Substitutions in a nanobody against Enhancer of rudimentary homolog

The target is Enhancer of rudimentary homolog: MIRIQKLTAVAEFGAMSHTILLIQTTKRPEGRTYADYKSVNECMEGVCKIMNPNSPSIKYDISQLFDFINDLADLSCLVYRADTQTYQPYKKDWIKEKIYMLLHRQAQQADK

The starting nanobody, numbered sequentially rather than by an antibody scheme, is: QVQLVESGGALVQPGGSLRLSCAASGFTFSYHMMRWYRQAPGKEREWVAYIYPGGIDRSYEDSVKGRFTISRDDARNTVYLQMNSLKPEDTAVYYCAKRDEEDDEPNAYSWGQGTQVTVSS

A model of the two together, with the target as the first chain:
Amino acid sequence: MIRIQKLTAVAEFGAMSHTILLIQTTKRPEGRTYADYKSVNECMEGVCKIMNPNSPSIKYDISQLFDFINDLADLSCLVYRADTQTYQPYKKDWIKEKIYMLLHRQAQQADK
Amino acid sequence: QVQLVESGGALVQPGGSLRLSCAASGFTFSYHMMRWYRQAPGKEREWVAYIYPGGIDRSYEDSVKGRFTISRDDARNTVYLQMNSLKPEDTAVYYCAKRDEEDDEPNAYSWGQGTQVTVSS
């Protein structure tokens, strides 16, 4: 069972893309949780840390992360848009691609 | 300048096979997932398949599952679509695509010119 500690939502006008992550780990309704973040990138890092909270920093095996994400019953996020003053929803496929780009930057540095 | 060039489209009979290629340049290919879309006459462009670098994840639209296989050669900056058991409803212009790397999420894609696939007896 994966739980995300509830975070206080922070909406900042004009600068930060406040992001609300919605997760359902199994089809059981009590597994529905949310967390919020100050930015899209922090939200993506948060998803990665949910998979392996015991591994302090390090080696995300991208295949294991994708197996974890693919096994979630639902994964979505709401990203605040200052121009419309609304939250734009994004689904699992979009989230996976953003996470891949974040983790790939880290792996790329290891190849130098 | 991002460039995507599709090739391999042809006229084939139903039940035939065809392999499409998409040569990519102007970006670091090995960092990006690649997608195939298609557009039949009079219809909107629709997603067909995607593949992540290293082939770590792939997915297909339901109507092509089991018949189409997406693959990539990161050393040659090329993505492929192997199409087997072709049907008349697979007739379309096929495009490869990548998402632009802007921090904003307008889902802007870079597209190739497309390659025509026609399945007809």

Every structure and binding outcome described here comes from prediction, and none has been measured.

The first mutant carries Asp57Ala in the nanobody's CDR2 and is predicted to bind far more weakly than the starting sequence. Asp57 rests against the target's Phe66 and forms a salt bridge with its Lys96. With alanine, the nanobody cannot be placed reliably on the target, which suggests that the charge pair helps anchor this loop.

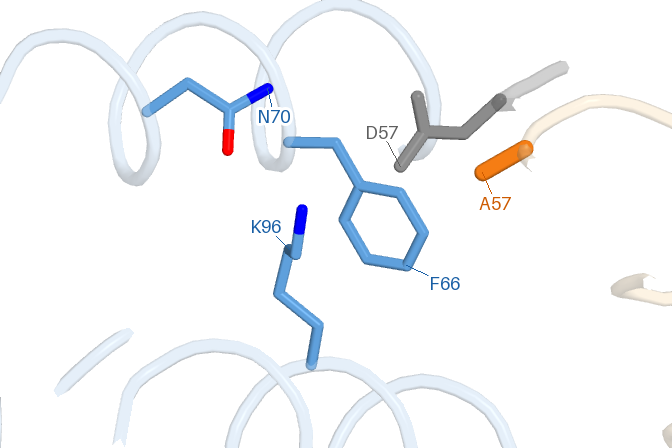
Asp57Ala, with the old side chain in gray, the new one in orange, and target residues Phe66, Asn70 and Lys96 in blue. In every panel, a dashed line is a polar contact in that particular model; the text follows the consensus of the predictions, so the two can differ.

With Ile56Tyr + Asp57Thr, both in CDR2, computed binding goes down sharply. Ile56 normally lies in a hydrophobic patch formed by the target's Ile62, Phe66 and Tyr100, but the mutant yields no dependable complex. Tyrosine may be too bulky there, although losing the Asp57 charge could be enough on its own.

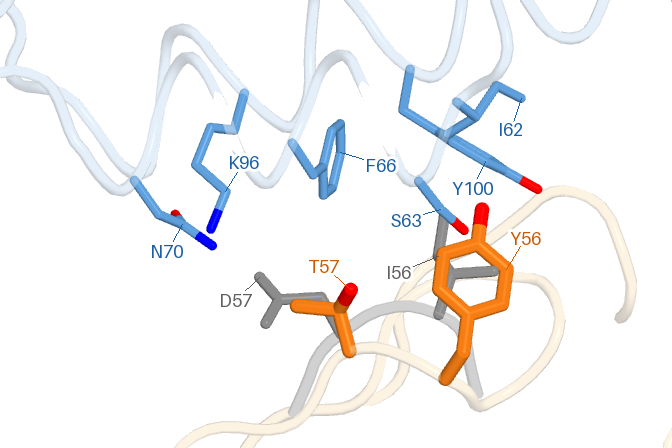
Ile56Tyr + Asp57Thr laid onto the earlier pose, near target residues Ile62, Phe66, Lys96 and Tyr100.

Tyr31Asp, in CDR1, is predicted to bind more tightly. The tyrosine lies against the target's His104 and Gln108 and hydrogen-bonds to the latter. Aspartate keeps the His104 contact and adds a hydrogen bond to it, along with a backbone hydrogen bond to target Tyr100. Elsewhere, binder Asp104 gains a backbone hydrogen bond to target Tyr90. A short polar side chain seems to fit this helix better than a large ring. This mutant becomes the parent sequence, on which further substitutions are made.

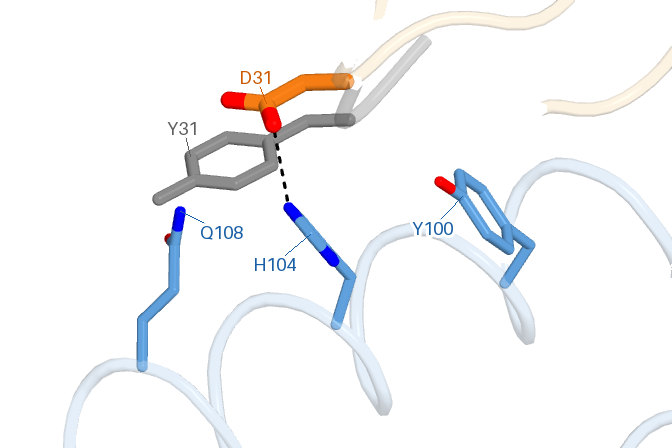
Tyr31Asp beside target residues Tyr100, His104 and Gln108.

Arg35Tyr + Tyr52Arg, spanning CDR1 and CDR2, is predicted to bind far worse than the parent sequence. Arg35 forms salt bridges with the target's Asp93 and Glu97. Binder Tyr52 sits among target Phe66, Glu97 and Tyr100 and hydrogen-bonds to the Glu97 backbone. The mutant has no convincing binding orientation. It removes a positive charge from an acidic patch and puts one in a largely aromatic site, and either change could be responsible.

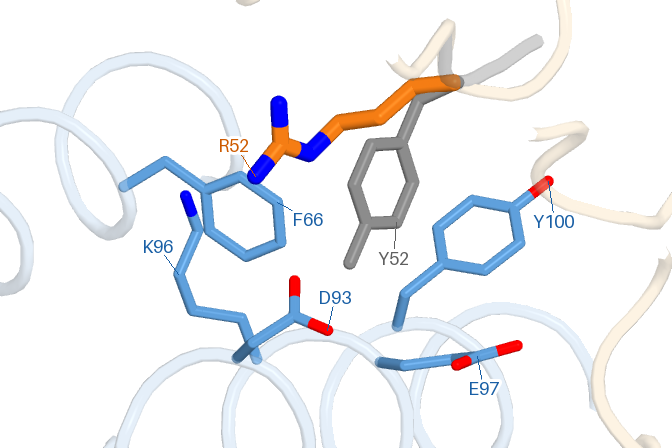
Tyr52Arg laid onto the earlier pose, among target residues Phe66, Lys96, Glu97 and Tyr100.

For Glu101Leu + Pro106Asn in CDR3, computed binding goes down. Glu101 only grazes the target's Met101 and Arg105, whereas leucine settles against its Glu97 and Met101. Pro106 rests on target Gln88 and Tyr90, but asparagine keeps just a faint contact with Tyr90. Binder Arg99 gains a salt bridge to target Asp93, while binder Asp31 loses its backbone bond to Tyr100. The losses apparently outweigh the gains, though neither substitution is tested alone.

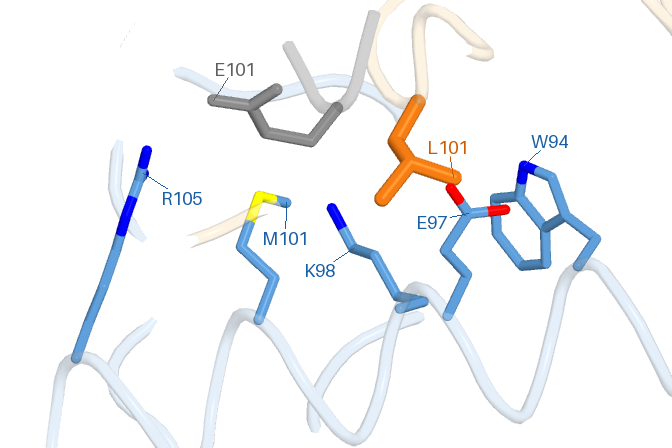
Glu101Leu with target residues Glu97, Met101 and Arg105.

Met33Val, in CDR1, is predicted to bind better. Both side chains contact the target's Glu97, so the visible differences lie elsewhere. Binder Arg99 gains a salt bridge to target Asp93 and a contact with Trp94, while binder His32 eases away from target Met101. The compact valine may leave Arg99 more room to settle into the acidic patch. Val33 is kept in the parent sequence.

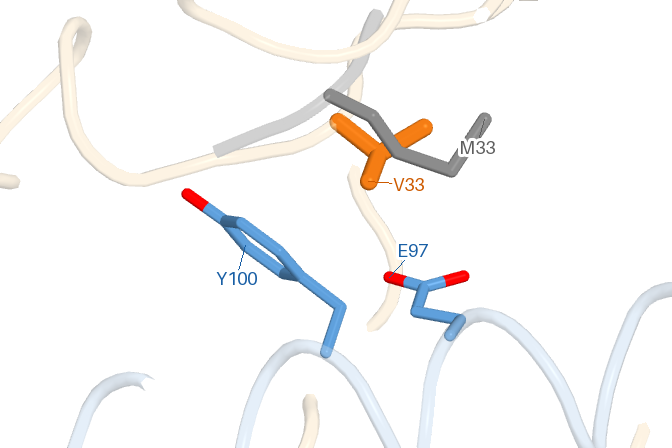
Met33Val next to target residues Glu97 and Tyr100.

The CDR3 substitution Arg99Met is predicted to bind more weakly. Methionine retains contact with the target's Trp94 and Glu97 and reaches Lys98, but cannot form arginine's salt bridges to Asp93 and Glu97. The nanobody shifts and picks up other contacts, including a salt bridge from its Asp103 to target Arg105. In exchange, binder Arg35, Asp104 and Glu105 lose their respective bonds to target Asp93, Tyr90 and Arg81. Nonpolar contact seems a poor replacement for charge here.

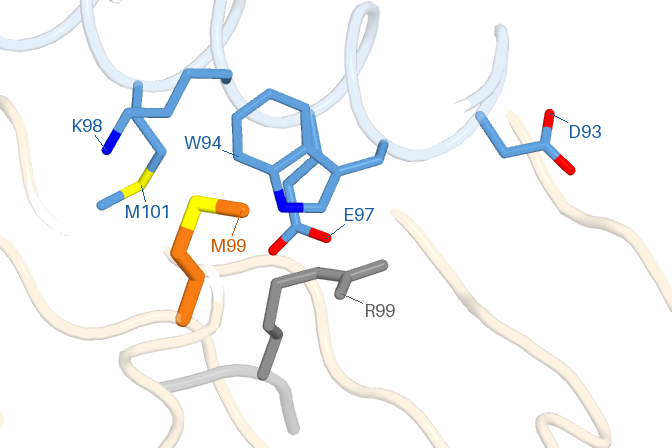
Arg99Met among target residues Asp93, Trp94, Glu97 and Lys98.

With Tyr52His in CDR2, computed binding goes down steeply. No trustworthy complex emerges, so the explanation rests on the old contacts. The smaller, more polar histidine probably cannot both fill the space by the target's Phe66 and Tyr100 and reach the backbone of its Glu97, as tyrosine does.

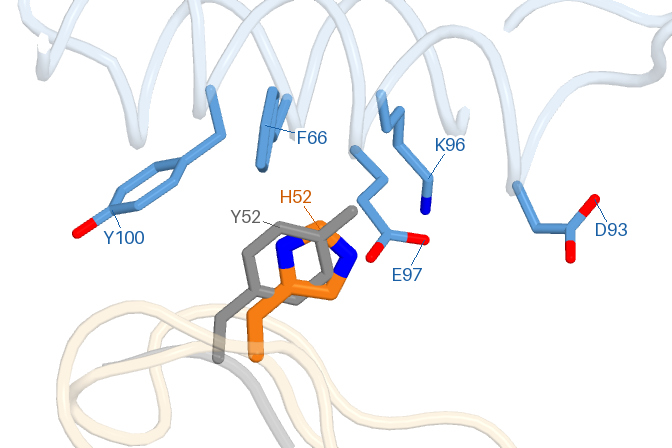
Tyr52His with target residues Phe66, Glu97 and Tyr100.

Arg35Asn, in CDR1, is predicted to bind worse. Where arginine pairs with the target's Asp93 and Glu97, the short, neutral asparagine makes no lasting contact. Binder Arg99 also loses its salt bridge to Asp93, which suggests that the two arginines support each other on this acidic patch.

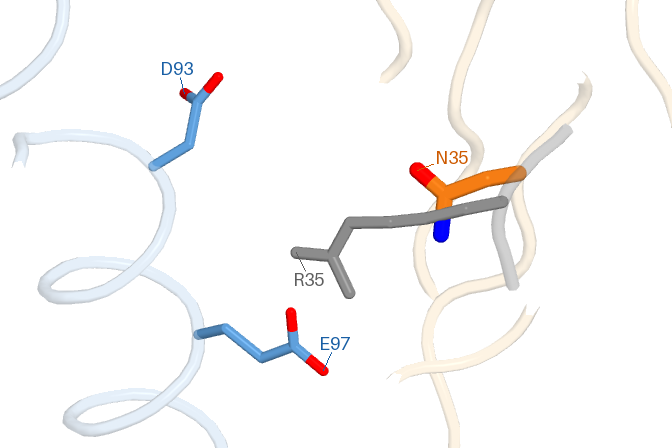
Arg35Asn facing target residues Asp93 and Glu97.

Glu105Asp, in CDR3, leaves computed binding about the same. Glutamate forms a salt bridge with the target's Arg81, while aspartate, one carbon shorter, has no stable partner. That bridge seems to contribute little, perhaps because exposed charges can be nearly as well satisfied by water. The parent sequence keeps Glu105.

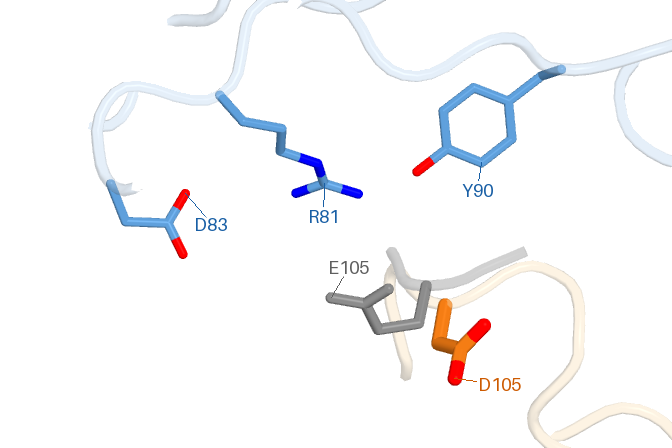
Glu105Asp near target residues Arg81, Asp83 and Tyr90.

Tyr52Phe + Pro106Glu, in CDR2 and CDR3, is predicted to bind more weakly. Phenylalanine preserves the ring contacts with the target's Phe66, Glu97 and Tyr100 and adds Lys96, but lacks the hydroxyl that bonds to the Glu97 backbone. Glu106 gives up proline's contact with target Gln88 for a salt bridge to Arg81 and a hydrogen bond to Tyr90. Binder Tyr50 and Asp57 also gain contacts, while Arg99 fits less closely against target Glu97. The lost hydroxyl or the lost rigidity of proline may cost more than all these additions return.

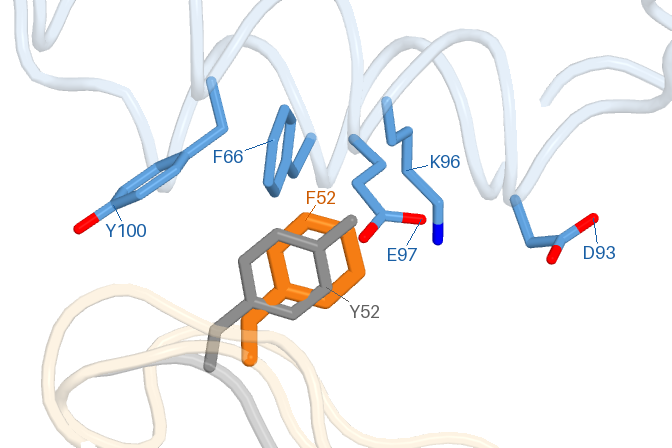
Tyr52Phe among target residues Phe66, Lys96, Glu97 and Tyr100.

Ser30Val + Pro53Asn, in CDR1 and CDR2, sends computed binding far down. Ser30 only brushes the target's Tyr100, whereas Pro53 sits firmly against it. The mutant cannot be positioned with confidence. Given its closer contact, the proline is the likelier cause, but this pair cannot separate the two.

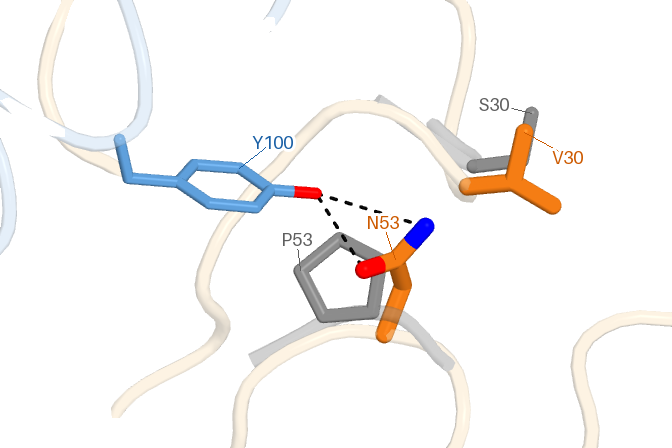
Ser30Val + Pro53Asn beside target residue Tyr100.

Ser30Thr + Asp104Thr, in CDR1 and CDR3, is predicted to bind worse. Thr30, like serine, makes only glancing contact with the target's Tyr100. Thr104 leans on target Arg81 but loses aspartate's backbone hydrogen bond to Tyr90. The contacts point toward position 104, where a negative charge may also suit the nearby arginine, although an effect of Thr30 cannot be excluded.

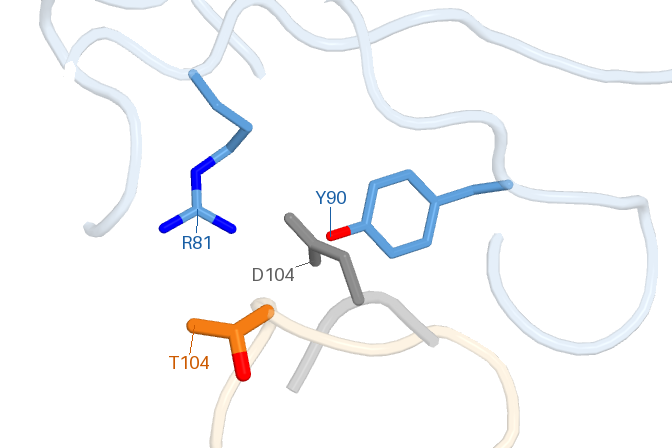
Asp104Thr, with the old binder laid onto the new pose, near target residues Arg81 and Tyr90.

The mutant His32Tyr + Arg99Tyr, also in CDR1 and CDR3, is predicted to bind far more weakly. Tyr32 makes fuller contact with the target's Met101 than histidine does. Tyr99 still touches target Glu97, but the salt bridges to Asp93 and Glu97 and the Trp94 contact disappear, and binder Arg35 loses Asp93 too. The resemblance to Arg99Met suggests that the missing charge accounts for at least part of the drop.

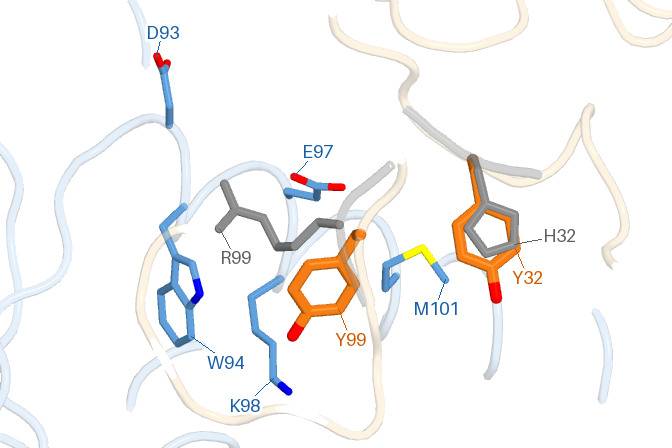
His32Tyr + Arg99Tyr with target residues Asp93, Trp94, Glu97 and Met101.

With Pro53Val alone in CDR2, computed binding goes down by a wide margin. Proline lies against the target's Tyr100, and the valine mutant finds no well-defined placement. Since valine is also small and nonpolar, hydrophobicity appears insufficient. Proline's ring shape or its restraint of the backbone probably matters, which would fit the mutant containing Pro53Asn as well.

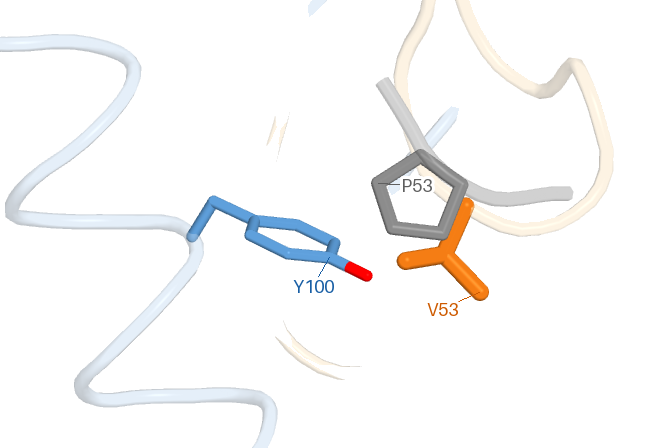
Pro53Val next to target residue Tyr100.

For Asp103Ser + Tyr109Phe in CDR3, computed binding goes up. Neither position makes a persistent contact with the target before or after. Over in CDR2, binder Asp57 gains a hydrogen bond to target Asn70, but the contacts do not explain how the substitutions help or which one matters. Both enter the parent sequence.

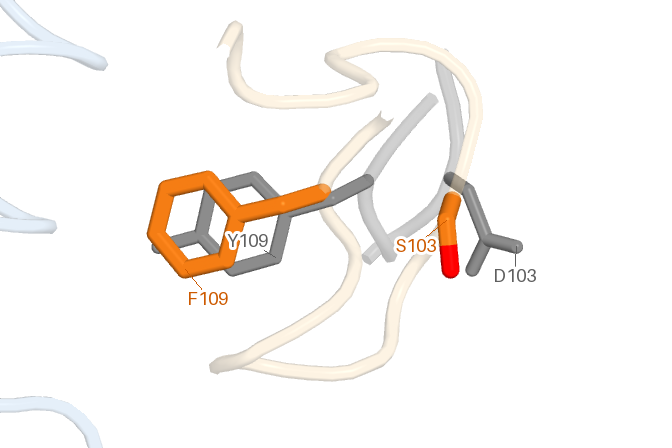
Asp103Ser + Tyr109Phe, with no target residue close enough to be drawn.

His32Trp, in CDR1, is predicted to bind about as well as the parent sequence. Histidine now rests against the target's Met101, and tryptophan does the same. The larger ring finds no additional partner, which may be why it adds nothing, and His32 stays.

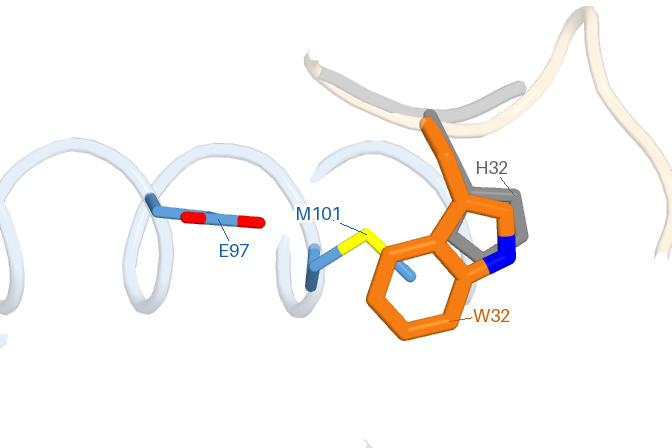
His32Trp beside target residues Glu97 and Met101.

Arg35Glu, also in CDR1, is predicted to bind far worse. It puts a negative charge where arginine pairs with the target's Asp93 and Glu97, and no credible complex results. Repulsion among the acidic side chains would explain why reversing this charge costs more than removing it with asparagine.

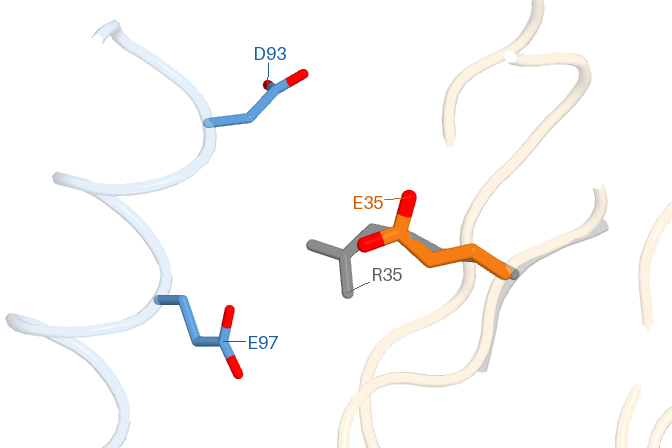
Arg35Glu facing target residues Asp93 and Glu97.

The best design overall carries Tyr31Asp + Met33Val + Asp103Ser + Tyr109Phe. It is predicted to bind far better than the starting nanobody, with moderate confidence in the modelled interface.

Its sequence is: QVQLVESGGALVQPGGSLRLSCAASGFTFSDHVMRWYRQAPGKEREWVAYIYPGGIDRSYEDSVKGRFTISRDDARNTVYLQMNSLKPEDTAVYYCAKRDEESDEPNAFSWGQGTQVTVSS

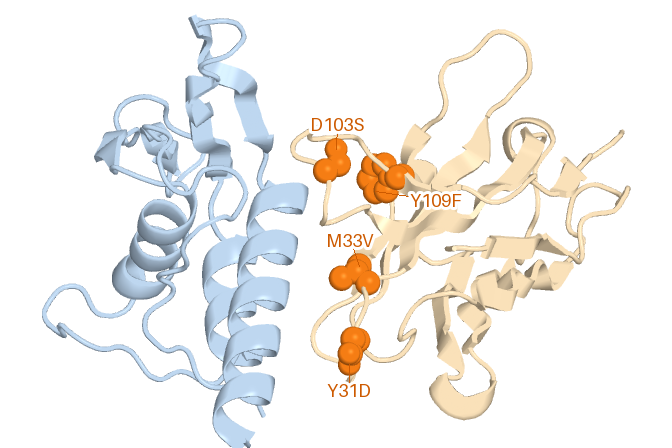
The whole final complex, with the target in pale blue, the binder in pale orange and the side chains that differ from the start as orange spheres.

Against this target, the predictions favor a binder that meets the acidic Asp93 and Glu97 with long, positive side chains, here Arg35 and Arg99. For the hydrophobic patch of target Ile62, Phe66 and Tyr100, they favor a CDR2 with tyrosine at 52, proline at 53 and probably an aliphatic residue such as isoleucine at 56. Beside these, binder Asp57 supplies a negative charge for target Lys96, which also hydrogen-bonds to binder Tyr50. In CDR1, compact side chains do well at two positions: aspartate at 31, hydrogen-bonding to target His104 and Gln108 in the final model, and valine at 33.

More tentatively, the predictions favor keeping binder Asp104 and Pro106 against the target surface around Arg81, Gln88 and Tyr90, and pairing Ser103 with Phe109 away from the interface. Binder position 32 tolerates a larger ring, and 105 a shorter acid. The changes to avoid are removing or reversing the binder's charges at 35, 57 and 99, and replacing Tyr52 or Pro53, even with side chains that look similar.